# Recognition of MraZ by a helical minibinder

The starting design is a 64-residue minibinder that lays two helices against MraZ, a transcriptional regulator from Eubacteriales.

Target sequence: MFMGTYYNSIDAKNRLIVPSKHRDQLAGKCVLTKGLDTCLYIYSMNEWDKLTEKIAELPESDPKVREYIRDHYANAVECEFDKQGRIVIPQPLIDYAKITKELVTMGAMKKIEIWSREVWETPDNEGSMQTEDYSEALAKYNF

Starting binder: MTNRQYYRKLAQLQAKAVASALRAEQLGDFPAEEYLNYLFSRIMRDMDQARIRIEREAAEGGEQ

The predicted pose of the binder on its target:
């Protein structure tokens, strides 16, 4: 389970140091892909395989499911860590996430999220959920 | 509500989102699991934004 929020930067060769706490769970390689927001996701190989199995259960007759599957796999890149714990982020993914220099890396349980710091710190009023909205949404999953 | 109170409320909601997502996974409810993971991520981002405002307020109060 990935936890913690870290602030770092991309270097001139589009390399990102993945924090050691996160990297220790990735076993030397990972899958990097587009996030649902203006961000990137990192999965361990194991979590990627589990996600793939769950997606395979979705009805392919649905055009939205087919589009999701295409985006999920067509943009995924298998990355290996170098000796300094860095991965190279392909330029198309840099552009998608609007990464300039500063990054935020956030553990999000089953995945890691990579955000441009500028995007991360921009107030999000659209679709902004108040604490009451979160409470209401979570109440539907009674525990 | 102060930023500190807001942060604490979000932390409670984040903990509930984690527990709910783990339960949804145990039940094999993938749509619920995905939605709860999405809520977790949004709560985490909101918490970090609140933390930044808290730190900014402290810096302004300590600025001479």
């Amino acid at each position: 389970m990935f936890m913690g929020t870290y602030y770092n930067s991309i270097d001139a060769k589009n390399r990102l140091i993945v924090p050691s706490k996160h990297r220790d769970q990735l076993a030397g390689k990972c899958v990097l892909t587009k996030g649902l927001d203006t961000c990137l996701y990192i999965y361990s190989m194991n979590e990627w395989d589990k996600l793939t199995e769950k997606i395979a259960e979705l009805p392919e007759s649905d055009p939205k499911v087919r589009e999701y599957i295409r985006d999920h796999y067509a943009n995924a890149v298998e990355c290996e860590f170098d000796k300094q714990g860095r991965i190279v982020i392909p330029q198309p993914l840099i552009d998608y996430a609007k990464i300039t220099k500063e990054l935020v890396t956030m553990g999000a349980m089953k995945k890691i999220e990579i955000w441009s710091r500028e995007v991360w710190e921009t107030p999000d009023n659209e679709g902004s959920m108040q604490t009451e909205d979160y409470s209401e949404a979570l109440a539907k999953y009674n525990f | 509500m102060t930023n500190r109170q807001y942060y604490r409320k979000l932390a409670q909601l984040q903990a509930k989102a984690v527990a709910s997502a783990l339960r949804a996974e145990q039940l094999g409810d993938f749509p619920a699991e995905e939605y709860l993971n999405y809520l977790f991520s949004r709560i985490m981002r909101d918490m970090d934004q609140a933390r930044i405002r808290i730190e900014r307020e402290a810096a302004e109060g300590g600025e001479q």

The binder's first helix runs along the target from Thr131 to Phe143. Its second shares that surface, crosses the strand residues Met106 and Glu113 of the target, and reaches target Trp120 and Tyr7.

All structures and binding outcomes here are computed predictions, not measurements. Each round modifies the best design so far, called the reference.

## Round 1: p.Ser20Leu

With p.Ser20Leu in place, the binder is predicted to outbind the starting design. On the first helix, serine lies against target Phe143, whereas leucine meets target Leu138 and Tyr141. Binder Ala17 also gains contact with that target leucine. The larger nonpolar side chain probably covers this hydrophobic patch better, and the variant becomes the reference.

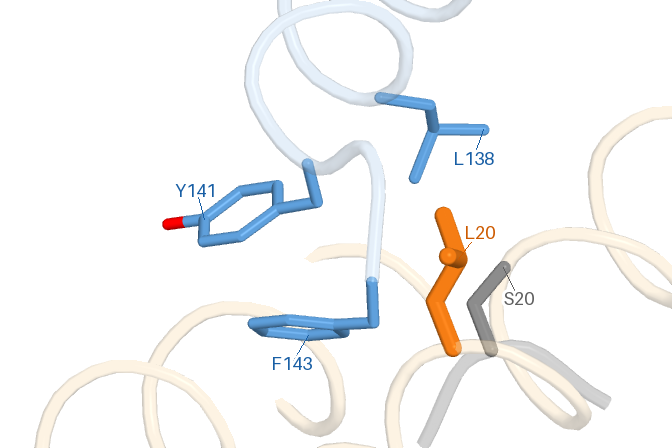
The p.Ser20Leu change beside target Leu138, Tyr141 and Phe143, with the old side chain gray, the new one orange and target residues blue. The close-ups each come from a single predicted structure, whose polar contacts are dashed; the text goes by what most predictions agree on, which may be fewer bonds.

## Round 2: p.Tyr6Thr, p.Leu20Ser

The predicted outcome of p.Tyr6Thr with p.Leu20Ser is a loss of binding. Threonine only grazes target Thr131, where tyrosine rests, and serine gives up target Leu138 and Tyr141 for Phe143. Undoing the previous gain could explain the result. Neither change is kept.

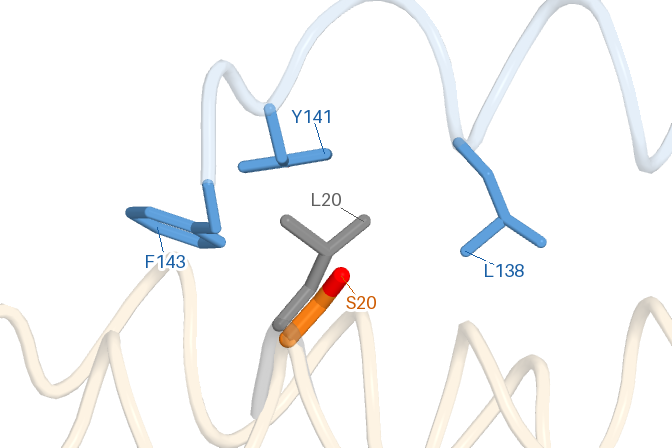
The p.Leu20Ser change beside target Leu138, Tyr141 and Phe143.

## Round 3: p.Leu20Val, p.Phe40Tyr, p.Asp48Ile

Given p.Leu20Val, p.Phe40Tyr and p.Asp48Ile, affinity is expected to decrease. The shorter valine loses target Leu138 and Tyr141, while tyrosine preserves the ring's contacts with target Ala108 and Met109. Isoleucine touches target Thr5 and Trp120 but cannot replace aspartate's hydrogen bonds to target Tyr7 and Trp120. Either loss may matter, and the reference stands.

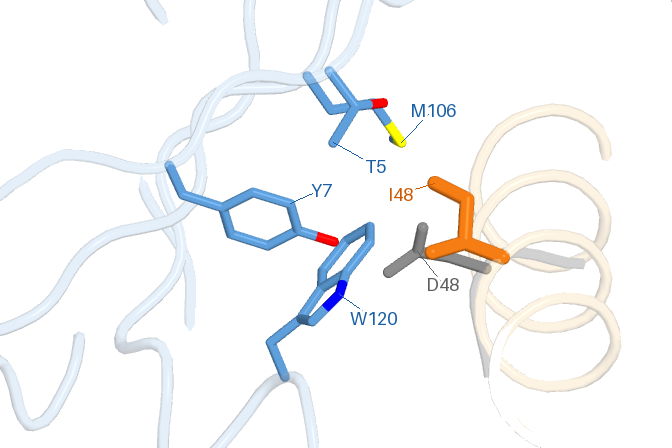
The p.Asp48Ile change among target Thr5, Tyr7, Met106 and Trp120.

## Round 4: p.Val18Met, p.Asn37Ile

Carrying p.Val18Met and p.Asn37Ile, the binder is predicted to attach more firmly. Position 18 stays on target Met109, now joined by binder Ala21. On the second helix, asparagine hardly reaches target Lys111, whereas isoleucine leans on target Lys110. Binder Tyr38 gains a hydrogen bond to target Asp37, although salt bridges to target Lys54 disappear. Better nonpolar cover of the Met109 loop may outweigh that loss. Both changes are carried forward.

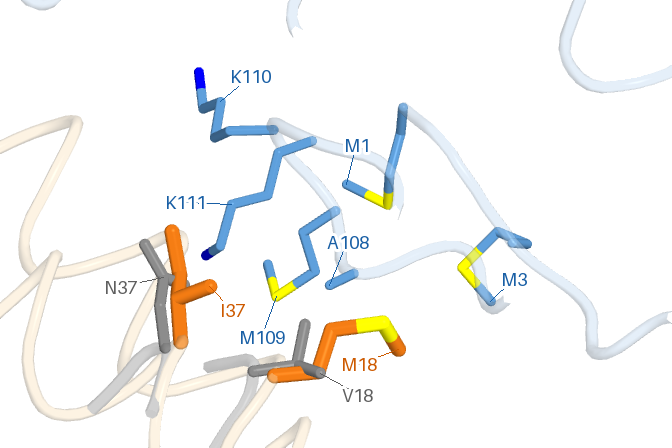
The p.Asn37Ile and p.Val18Met changes around target Met109, Lys110 and Lys111.

## Round 5: p.Glu25Asp, p.Leu39Phe, p.Met44Tyr

In modelled binding, the p.Glu25Asp, p.Leu39Phe and p.Met44Tyr variant is impaired. Aspartate retains the salt bridge to target Lys110. Phenylalanine trades target Leu138 for Met129 and Ala137, and tyrosine adds contact with target Trp120 and a hydrogen bond to target Thr5. These contacts do not explain the decline, though the rings may fit awkwardly. The reference stays.

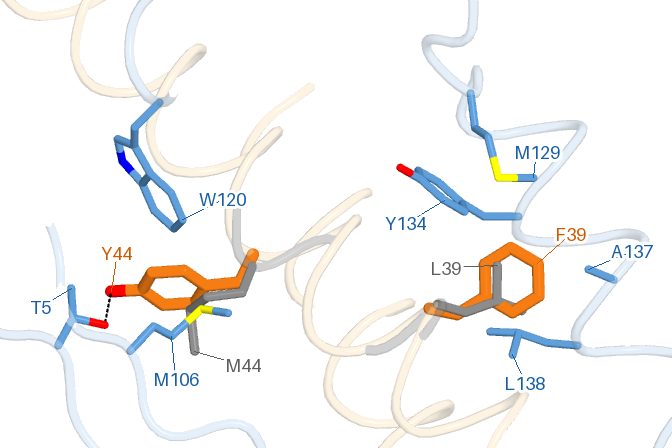
The p.Leu39Phe and p.Met44Tyr changes near target Thr5, Met106, Trp120, Tyr134 and Leu138.

## Round 6: p.Ser41Ala, p.Asp46Ser, p.Gln49Leu

Judged against the reference, the predicted hold of the p.Ser41Ala, p.Asp46Ser and p.Gln49Leu variant is firmer. Alanine surrenders a hydrogen bond to target Glu113, and binder Arg42 switches its salt bridging from target Asp124 to Asp37 and Glu113. Removing the hydroxyl may free the glutamate for arginine. Position 46 keeps its hydrogen bond to target Tyr134, while position 49 exchanges backbone hydrogen bonds for packing against target Trp120. No change can be credited alone, and all three enter the reference.

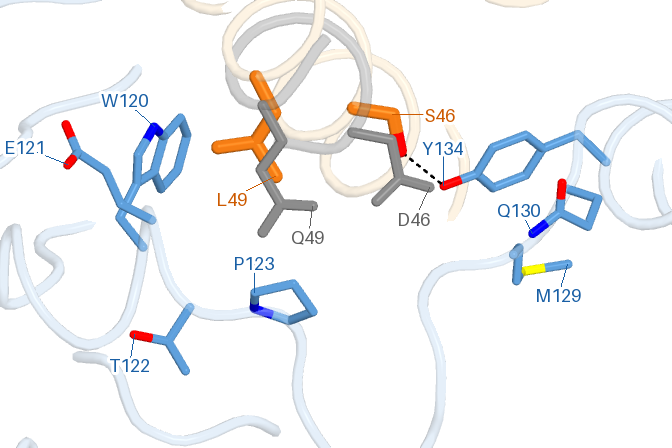
The p.Gln49Leu and p.Asp46Ser changes near target Trp120, Thr122 and Tyr134.

## Round 7: p.Tyr6Arg

With p.Tyr6Arg in place, the binder is predicted to roughly match the reference. Arginine scarcely reaches target Thr131, suggesting that the ring's packing there contributes little. Tyrosine is retained.

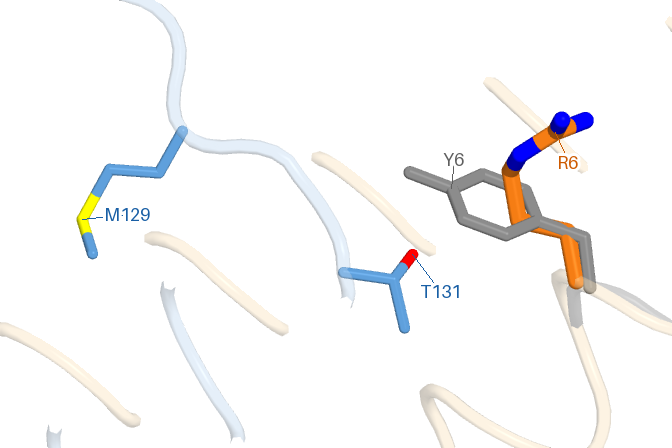
The p.Tyr6Arg change beside target Met129 and Thr131.

## Round 8: p.Ser46Glu

The computed outcome of p.Ser46Glu is no real change in binding. Glutamate lies against target Tyr134 without serine's hydrogen bond, so that bond seems replaceable. Serine stays.

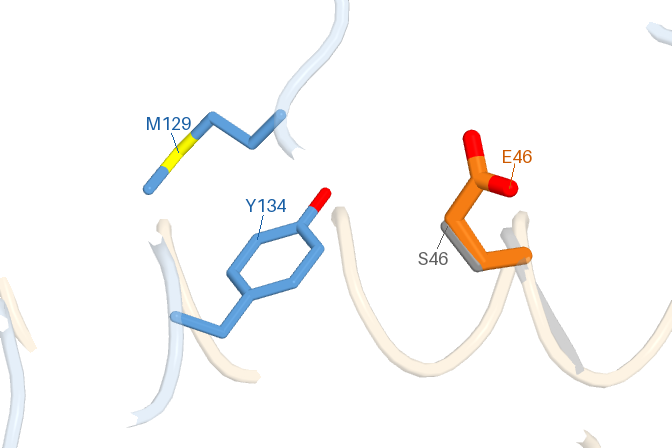
The p.Ser46Glu change beside target Met129 and Tyr134.

## Round 9: p.Ile43Met

Given p.Ile43Met, affinity is expected to stay about level. Both side chains rest on target Tyr134, which apparently accepts a branched or an unbranched nonpolar partner. The change is not adopted.

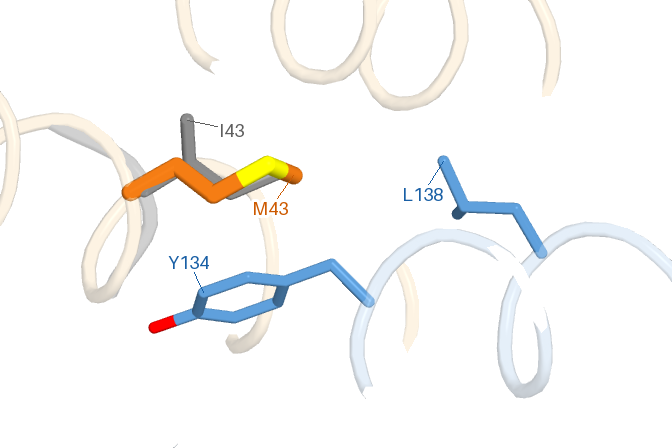
The p.Ile43Met change beside target Tyr134 and Leu138.

## Round 10: p.Arg42Met

Carrying p.Arg42Met, the binder is predicted to attach far less firmly. In the reference, this second-helix arginine pairs with target Asp37 and Glu113, and engages target Tyr134 through packing and a backbone hydrogen bond. The variant cannot be placed reliably, so its contacts are unknown. Uncharged methionine cannot form salt bridges, a likely reason for the drop. Arginine stays.

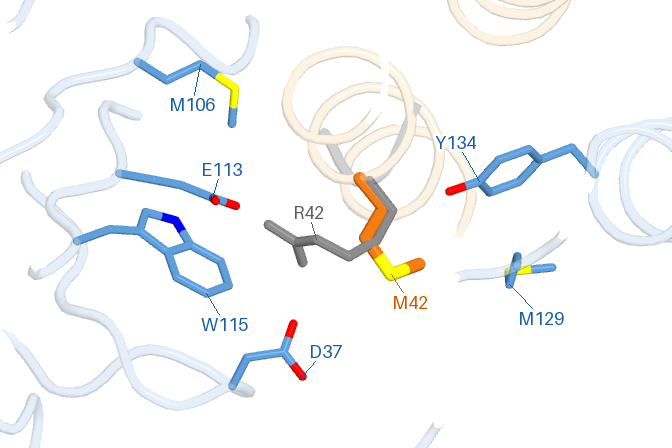
The p.Arg42Met variant laid onto the reference pose, near target Asp37, Glu113 and Tyr134.

## Round 11: p.Glu25Ser, p.Ala41Glu

In modelled binding, the p.Glu25Ser and p.Ala41Glu variant is severely impaired. No trustworthy bound arrangement emerges, so any explanation rests on the reference. Serine would forfeit the salt bridge to target Lys110, and glutamate would put bulk and like charge beside target Glu113, which alanine only brushes. Both changes are dropped.

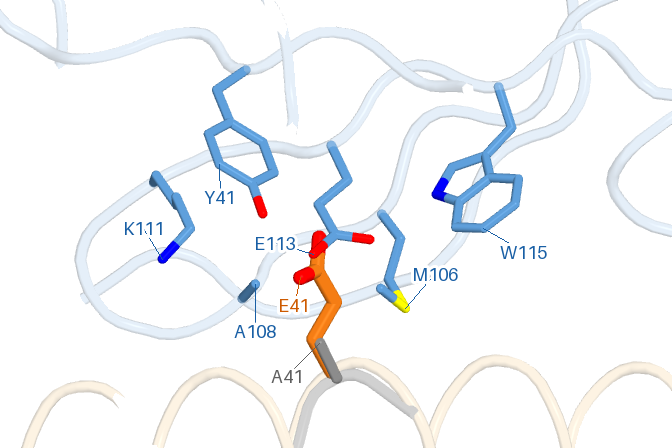
The p.Ala41Glu change laid onto the reference pose, near target Met106, Ala108 and Glu113.

## Round 12: p.Tyr6Arg, p.Ile37Thr, p.Met44Thr

Judged against the reference, the predicted hold of the p.Tyr6Arg, p.Ile37Thr and p.Met44Thr variant is neither clearly firmer nor looser. Arginine again skims target Thr131, position 37 shifts from target Lys110 to Met109, and position 44 remains on target Met106. Threonine seems to supply enough packing at both sites. The reference is unchanged.

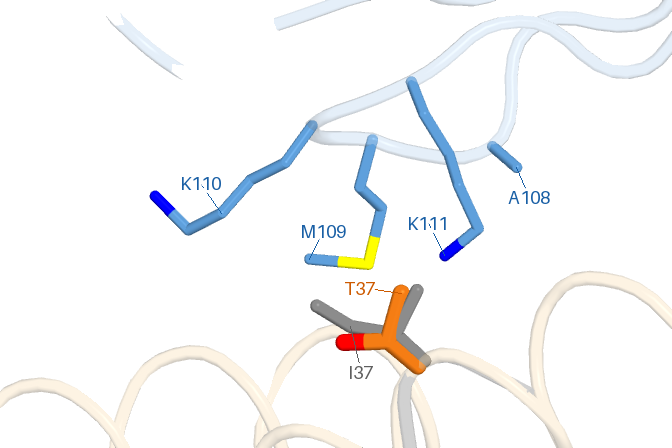
The p.Ile37Thr change beside target Ala108, Met109, Lys110 and Lys111.

## Round 13: p.Leu36Gly, p.Ala41Leu, p.Arg45His

With p.Leu36Gly, p.Ala41Leu and p.Arg45His in place, the binder is predicted to fall far short of the reference. Glycine loses target Tyr141 and may destabilize the helix. Leucine presses on target Ala108 and Glu113, where alanine makes little contact. Histidine keeps target Trp120 but loses arginine's packing on target Trp115 and its hydrogen bonds to the target backbone at Val119 and Thr122. First-helix contacts shift too. Any of the changes could contribute, and none is kept.

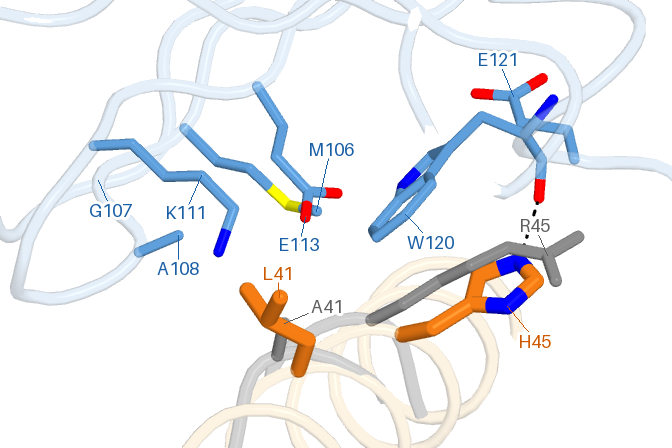
The p.Arg45His and p.Ala41Leu changes near target Ala108, Glu113 and Trp120.

## Round 14: p.Phe40Tyr

The computed outcome of p.Phe40Tyr is essentially unaltered binding. Either ring covers target Ala108 and Met109, and the hydroxyl adds no evident interaction. This points to the other changes as the source of the loss in round 3. Phenylalanine stays.

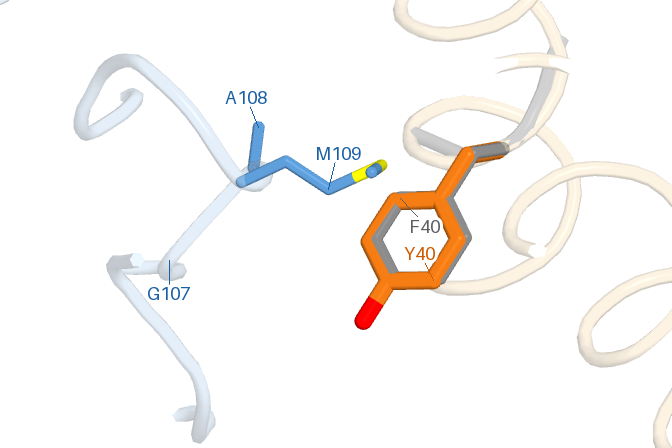
The p.Phe40Tyr change beside target Gly107, Ala108 and Met109.

## Round 15: p.Met18Phe, p.Phe40Tyr, p.Ile52Leu

Given p.Met18Phe, p.Phe40Tyr and p.Ile52Leu, affinity is expected to hold roughly steady. Phenylalanine keeps target Met109 and adds Met1, tyrosine sits as in the previous round, and leucine replaces isoleucine against target Glu121. The preserved packing probably explains the tolerance. The reference stands.

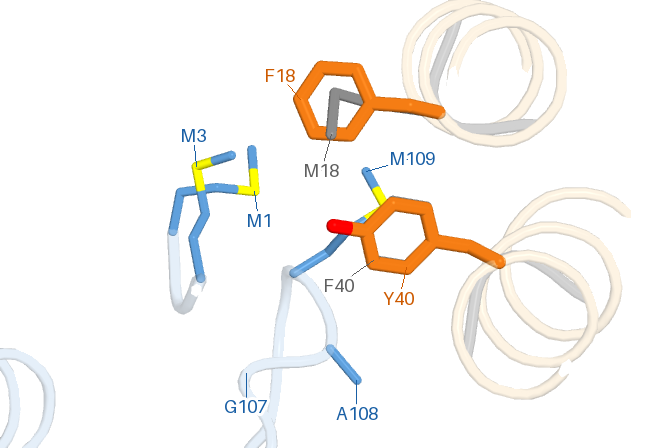
The p.Phe40Tyr and p.Met18Phe changes near target Met1, Ala108 and Met109.

## Round 16: p.Met18Val, p.Ala41Ser, p.Leu49Lys

Carrying p.Met18Val, p.Ala41Ser and p.Leu49Lys, the binder is predicted to attach less firmly. Valine still touches target Met109, while lysine leaves target Trp120 for Glu121 and the Thr122 backbone. Serine regains its hydrogen bond to target Glu113 as binder Arg42 loses its salt bridge there. This mirrors round 6 and suggests competition for the glutamate, though the changes are not tested separately. None is adopted.

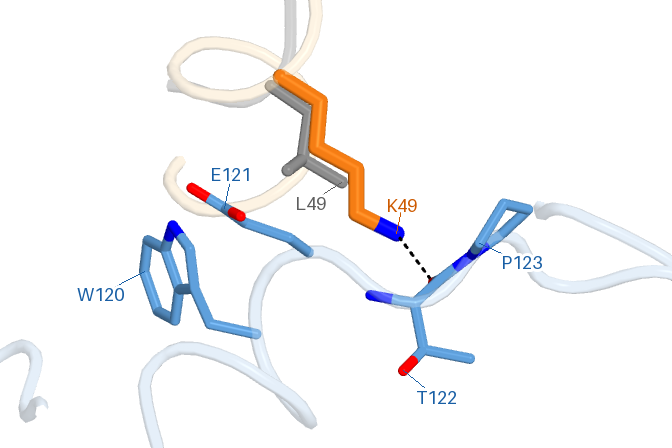
The p.Leu49Lys change beside target Trp120, Glu121 and Thr122.

## What the predictions favor

The best design is that of round 6, predicted to bind far better than the start. It carries p.Val18Met, p.Ser20Leu, p.Asn37Ile, p.Ser41Ala, p.Asp46Ser and p.Gln49Leu.

Final binder: MTNRQYYRKLAQLQAKAMALALRAEQLGDFPAEEYLIYLFARIMRSMDLARIRIEREAAEGGEQ

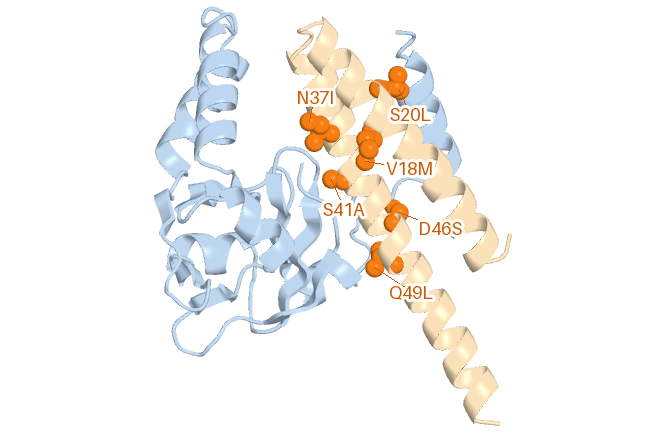
The final complex, with the target pale blue, the binder pale orange and side chains that differ from the start as orange spheres.

The predictions favor a charged anchor amid nonpolar packing. Single changes give the clearest support to binder Arg42, which pairs with target Asp37 and Glu113, and binder Leu20, which covers target Leu138 and Tyr141.

Combined changes suggest the rest. Binder position 41 appears best small and nonpolar. Binder Arg45 and Asp48 supply hydrogen bonds around target Trp120, with binder Leu49 resting against it. Methionine or phenylalanine at position 18 suits target Met109, and leucine at 36 suits target Tyr141. Binder positions 6, 37, 40, 43, 46 and 52 allow some variation.

The predictions argue against removing the anchor's charge or shortening the leucine at 20. More tentatively, they disfavor bulk or negative charge at 41, glycine at 36, aromatic rings at 39 and 44, and loss of the polar contacts at 25, 45 and 48.